Biochemist: The target is a DUF4440 domain-containing protein from Pseudomonadota, with this sequence: MGQSAPGRFRHHRSQQRRGLMTRERREQEIRALIDDWTDAICNGDIKRVLENRTDDIVLYDVPEPLQSTGIKAYEATWSLFFDHNPAGPNRFCFRDIQIVAGEDVAYAFGRLVIGGGDAHCRLTLGLRRVNGEWKVTHEHHSMPIKLG

The starting design is a 94-residue minibinder: MSEEQKKYLKKINKKKKRIKKLMKAVKKNKKLSKDIKKKAISTLRRMMKELEEYEKEVNSSGGDFSEDFDGKFNYFMWYATKAILYIEKIVKKN

The predicted pose of the binder on its target:
Amino acid sequence: MGQSAPGRFRHHRSQQRRGLMTRERREQEIRALIDDWTDAICNGDIKRVLENRTDDIVLYDVPEPLQSTGIKAYEATWSLFFDHNPAGPNRFCFRDIQIVAGEDVAYAFGRLVIGGGDAHCRLTLGLRRVNGEWKVTHEHHSMPIKLG
Amino acid sequence: MSEEQKKYLKKINKKKKRIKKLMKAVKKNKKLSKDIKKKAISTLRRMMKELEEYEKEVNSSGGDFSEDFDGKFNYFMWYATKAILYIEKIVKKN
């Protein structure tokens, strides 16, 4: 005994739900990567901070130089950061995150809070899927300039 | 003056001295291009100005500093150190 009308309706909804879950799965994977990264920063765990970054990552940061290229330069920036900014709970928060995820390329952006209080920096991440895993290939930190 | 105010001011004054020394080294360097010198001095002057603004804020405080202030201050000090190291490397290379 077949369910002709409910089966056709279920099949159509299943295809639509499968597409939505795939996009939701991609976004959830990226959110998990970001959450792990911010947790690593709060714990001062430089090895975990470097996870899921590509060897050729390009960093645009607020201070000089104009850019830092490669995982070694990226690591050195974080080592210097922790020399000045003690790790601790809520010392680094990435908030209001928006994710636009394609199959193999994605970007995420939001606001950063460093040291507590209100957000005072912006962050954009560029990601690629490498061997089935999301990896950050570009990281851009910015702040508005002060007028006055 | 509170002990916390003294702590911030010590860090500020140390950084100001380092920046002043580096500005002299940039100006004296005969191998750096005019354009590179101009950009380096401009960067160091901006940092000096921000340090002066932090100094005013620390001096006018009641000695209590929020996590927001501490976070912004520490972030700036990191930012200043990174730029100083970069400029020092340029001067040393030439």

How does it sit on the target?

Structural biologist: It has no reliably predicted position there. Every structure and binding outcome we discuss is computed, and none is measured.

Biochemist: Is this binder improved by Y86V, in its third helix?

Structural biologist: Y86 has no assignable partners, and the mutant appears no help: predicted binding worsens. It also lacks a settled pose, so contacts cannot explain the decline.

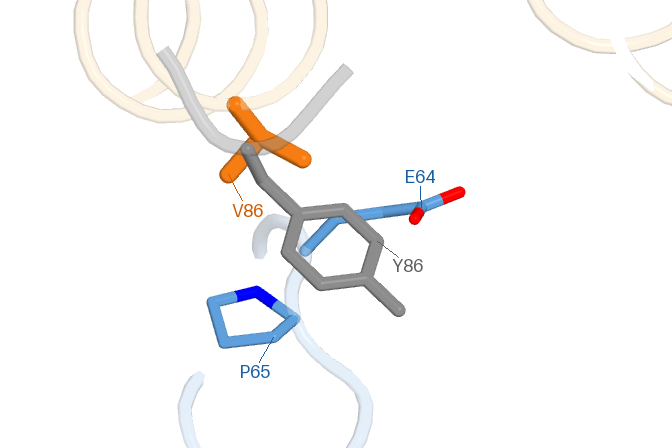
Binder substitution Y86V near target E64 and P65, with the old side chain gray, the new one orange and target residues blue. The close-ups each come from a single predicted structure, whose polar contacts are dashed; a bond that most other predictions lack is treated as absent in the text.

Biochemist: What about isoleucine at that same unplaced tyrosine, Y86I? Worth it?

Structural biologist: Probably not; binding is predicted to fall. The placement stays uncertain, though the result suggests that branched, nonpolar side chains suit this position poorly.

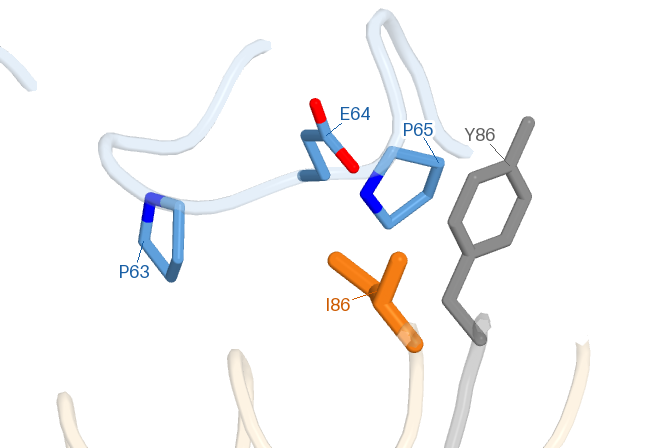
Binder substitution Y86I with target P63, E64 and P65.

Biochemist: Consider N74M, on the same helix, where the asparagine has no defined contacts. Does it raise, lower or preserve binding?

Structural biologist: It lowers predicted binding. Methionine replaces an amide with a flexible, greasy chain, but without a dependable pose the cause is unclear.

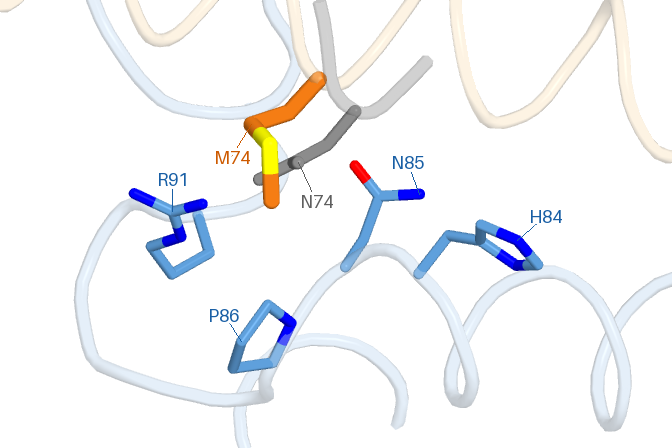
Binder substitution N74M with target H84, N85, P86 and R91.

Biochemist: Nearby binder K82 has no assigned partner either. Compared with the parent sequence, does K82Y improve binding?

Structural biologist: No, computed binding declines, and the binder remains unplaced. Losing the positive charge might matter.

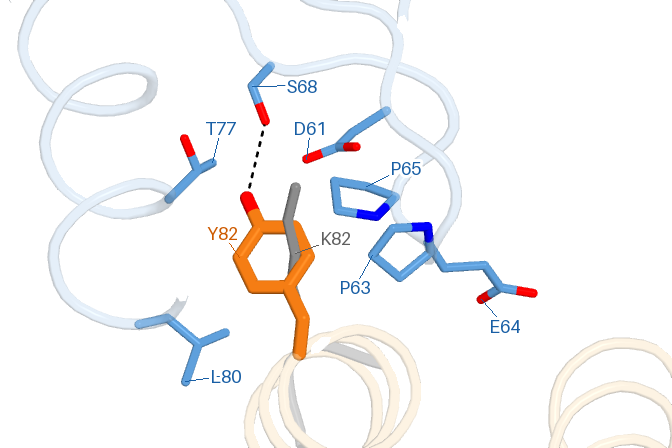
Binder substitution K82Y with target residues including D61, P63 and L80.

Biochemist: Is the binder improved by W78S, which shrinks a third-helix tryptophan whose contacts are undefined?

Structural biologist: It appears not; modelled binding worsens. No clear pose emerges, so I can only suspect that the large aromatic surface is useful.

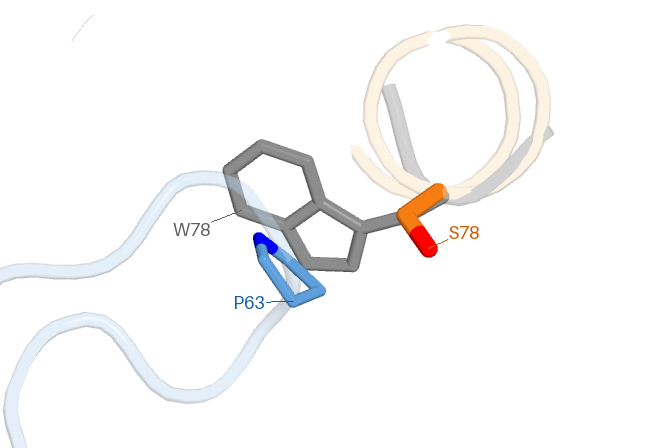
Binder substitution W78S near target P63, with the old binder laid onto the new pose.

Biochemist: Back at binder Y86, still without defined partners, is Y86H worth it?

Structural biologist: Probably, yes. A gain in binding is predicted, and the binder now takes a definite pose, with H86 against target loop residues E64 and P65. A compact polar ring may suit that acidic spot better than bulkier tyrosine or nonpolar valine and isoleucine. This mutant becomes the parent sequence.

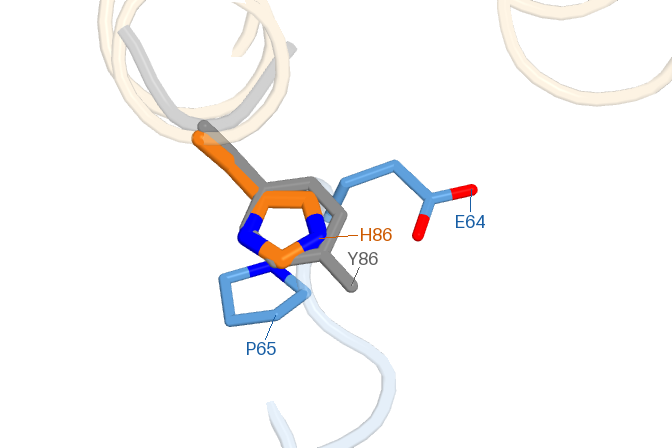
Binder substitution Y86H with target E64 and P65.

Biochemist: In that pose, binder W78 rests against target D61, P63, L80, F81 and H84. Does W78H raise, lower or preserve binding?

Structural biologist: It lowers predicted binding sharply, and the pose becomes uncertain again. Histidine is probably too small and polar to cover this largely hydrophobic patch, which would fit the serine result too.

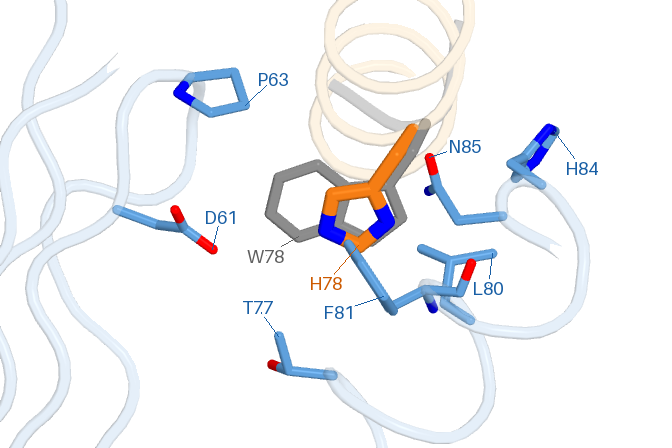
Binder substitution W78H with target residues including D61, L80, F81 and H84.

Biochemist: Binder T81, a turn along, touches target L80 and H84 and hydrogen-bonds to that histidine. Does T81L bind better than the parent sequence?

Structural biologist: No, binding is expected to decline, and the mutant has no trustworthy placement. Leucine cannot supply threonine's hydrogen bond, and its bulk may crowd the target helix.

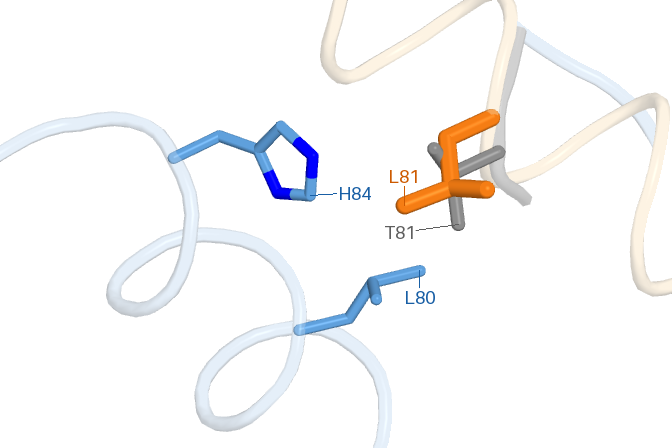
Binder substitution T81L with target L80 and H84.

Biochemist: Binder K38, in the second helix, makes no lasting target contact, while Y79, in the third, lies against target V62 and P63. Is the binder improved by K38A/Y79Q?

Structural biologist: It appears so, with a large predicted gain, and both substitutions enter the parent sequence. A38 likewise has no steady partner and Q79 still meets V62 and P63, so the contacts do not explain it. Alanine may stabilize its helix, and glutamine may fit the loop more easily, but neither can be credited alone.

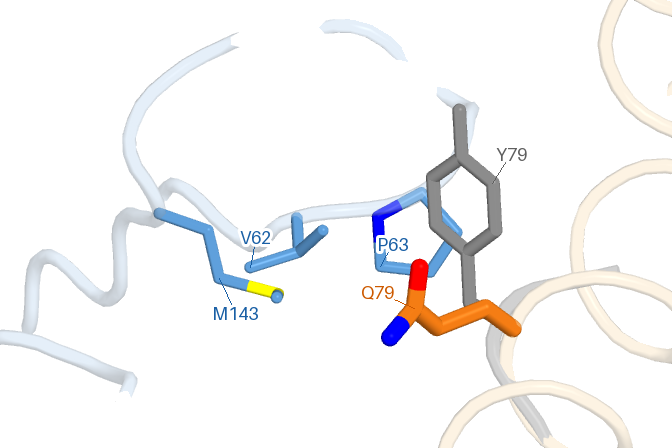
Binder substitution Y79Q with target V62, P63 and M143.

Biochemist: Binder W78 still touches target D61, P63, L80, F81 and H84. Is W78Y worth making?

Structural biologist: Probably, yes; binding is predicted to rise. Y78 gives up P63 but keeps the other partners and adds a hydrogen bond to D61. Elsewhere, binder T43 comes against target E64. Tyrosine seems to offer enough ring for the hydrophobic patch, unlike serine or histidine, plus a hydroxyl that reaches the carboxylate. It is carried forward.

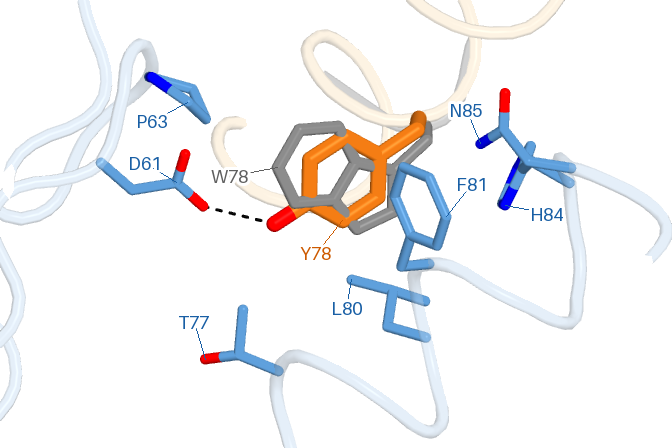
Binder substitution W78Y with target residues including D61, L80, F81 and H84.

Biochemist: Consider K82R. The binder's lysine forms a salt bridge with target D61 and leans on P63 and L80. Does binding rise, fall or hold?

Structural biologist: It falls steeply in the prediction. Arginine keeps those interactions and even hydrogen-bonds to target S68, but binder T43 loses its packing and hydrogen bond with target E64. The broader charged group may shift the binder. Since tyrosine also fares worse, lysine's slender shape probably matters along with its charge.

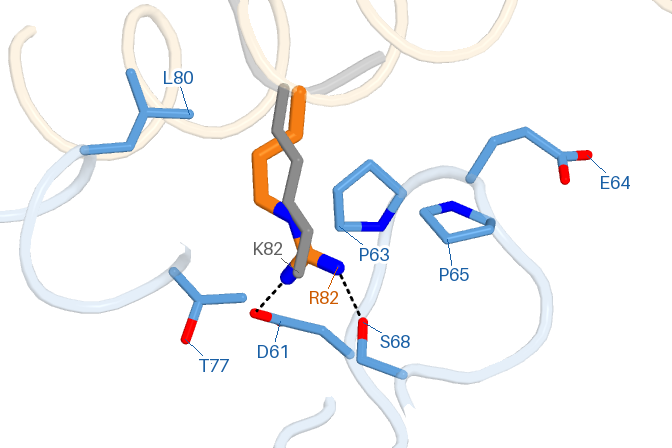
Binder substitution K82R with target residues including D61, P63, S68 and L80.

Biochemist: Binder S2 sits in a loop without persistent target contacts. Does S2T improve on the parent sequence?

Structural biologist: No, predicted binding is on a par. Threonine does not engage the target either, as seems reasonable for a mild change away from the interface. The parent sequence keeps serine.

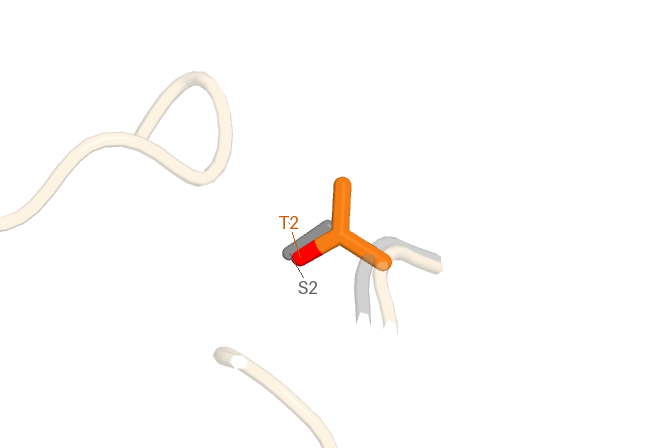
Binder substitution S2T, with no target residue close enough to draw.

Biochemist: Binder K72, in the third helix, lies against target H120. Is the binder improved by K72H?

Structural biologist: It appears not; computed binding hardly changes. H72 keeps that contact and adds a hydrogen bond to H120, while binder E67 parts from target G116. These changes may cancel, or both may be minor. Lysine stays.

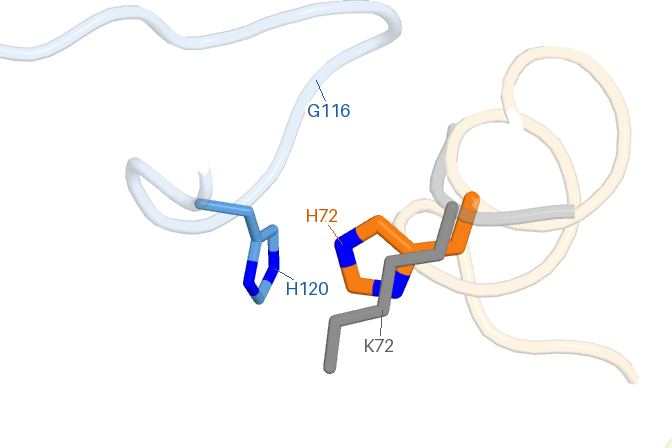
Binder substitution K72H with target G116 and H120.

Biochemist: Binder Q79 contacts target V62 and P63, and A83, a turn away, only grazes P63 and E64. Is Q79N/A83Y worth it?

Structural biologist: Probably not; binding is predicted to drop. Y83 presses against P63 and E64, but the shorter N79 loses V62. Binder T43 also lets go of target E64, and binder E67 of target G116. The new ring may displace T43, though the two substitutions' effects cannot be separated.

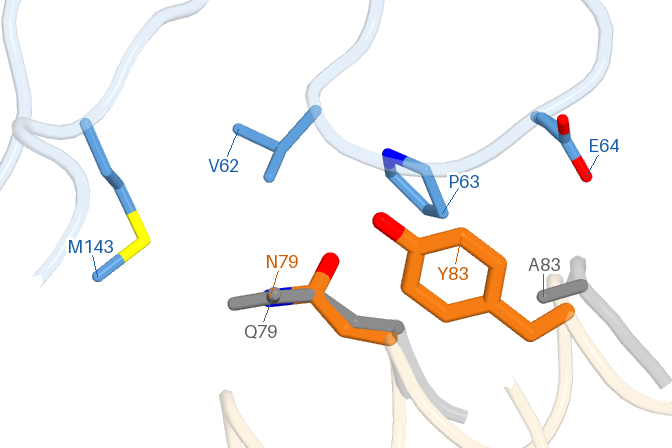
Binder substitutions Q79N/A83Y with target V62, P63, E64 and M143.

Biochemist: Consider T43F, in the binder's second helix, where threonine touches and hydrogen-bonds to target E64. Does it raise, lower or preserve binding?

Structural biologist: It lowers modelled binding. F43 finds no stable partner, and binder E67 again leaves target G116. Phenylalanine has no hydroxyl to offer the carboxylate, which probably accounts for the loss.

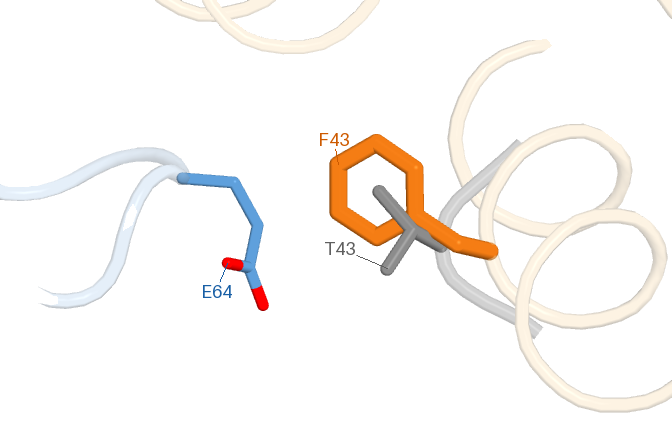
Binder substitution T43F with target E64.

Biochemist: Which design comes out best overall?

Structural biologist: The one carrying K38A/W78Y/Y79Q/Y86H. It is predicted to bind far better than the start, through a confidently modelled interface. Its sequence is: MSEEQKKYLKKINKKKKRIKKLMKAVKKNKKLSKDIKAKAISTLRRMMKELEEYEKEVNSSGGDFSEDFDGKFNYFMYQATKAILHIEKIVKKN

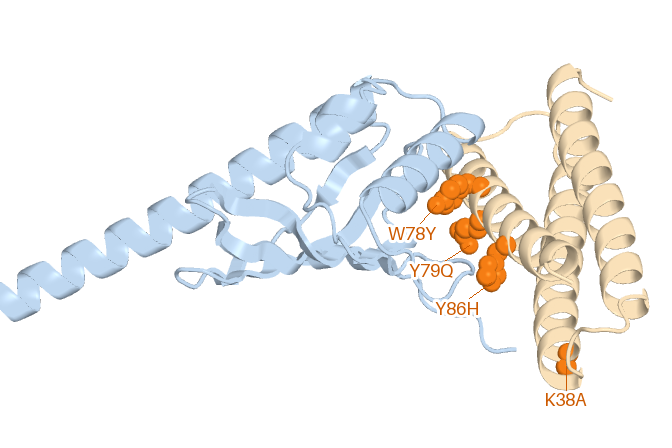
The whole final complex, with the target pale blue, the binder pale orange and side chains that differ from the start as orange spheres.

Biochemist: So what does this target want from a binder?

Structural biologist: The predictions favor an interface carried mainly by the binder's third helix. At its center, they prefer tyrosine at 78, covering target L80, F81 and H84 while bonding to D61, and lysine at 82, pairing with that same aspartate. A small hydrogen-bonding threonine at 81 suits target H84.

Along the target loop from V62 to P65, they favor modestly sized polar side chains: histidine at binder position 86, threonine at 43 and glutamine at 79, although that glutamine's gain is seen only together with alanine at 38.

Other modelled contacts are untested by substitution. Binder Y75 nestles among target F81, I114, C121 and M143, and binder L85 meets target L80. Salt bridges join binder E50 and E53 to target K146, and binder D70 to target R91.

The predictions disfavor serine or histidine at 78, leucine at 81, arginine or tyrosine at 82, branched nonpolar residues at 86, phenylalanine at 43 and the Q79N/A83Y pair. They also favor keeping binder T43 on target E64 over adding local contacts that come at its expense.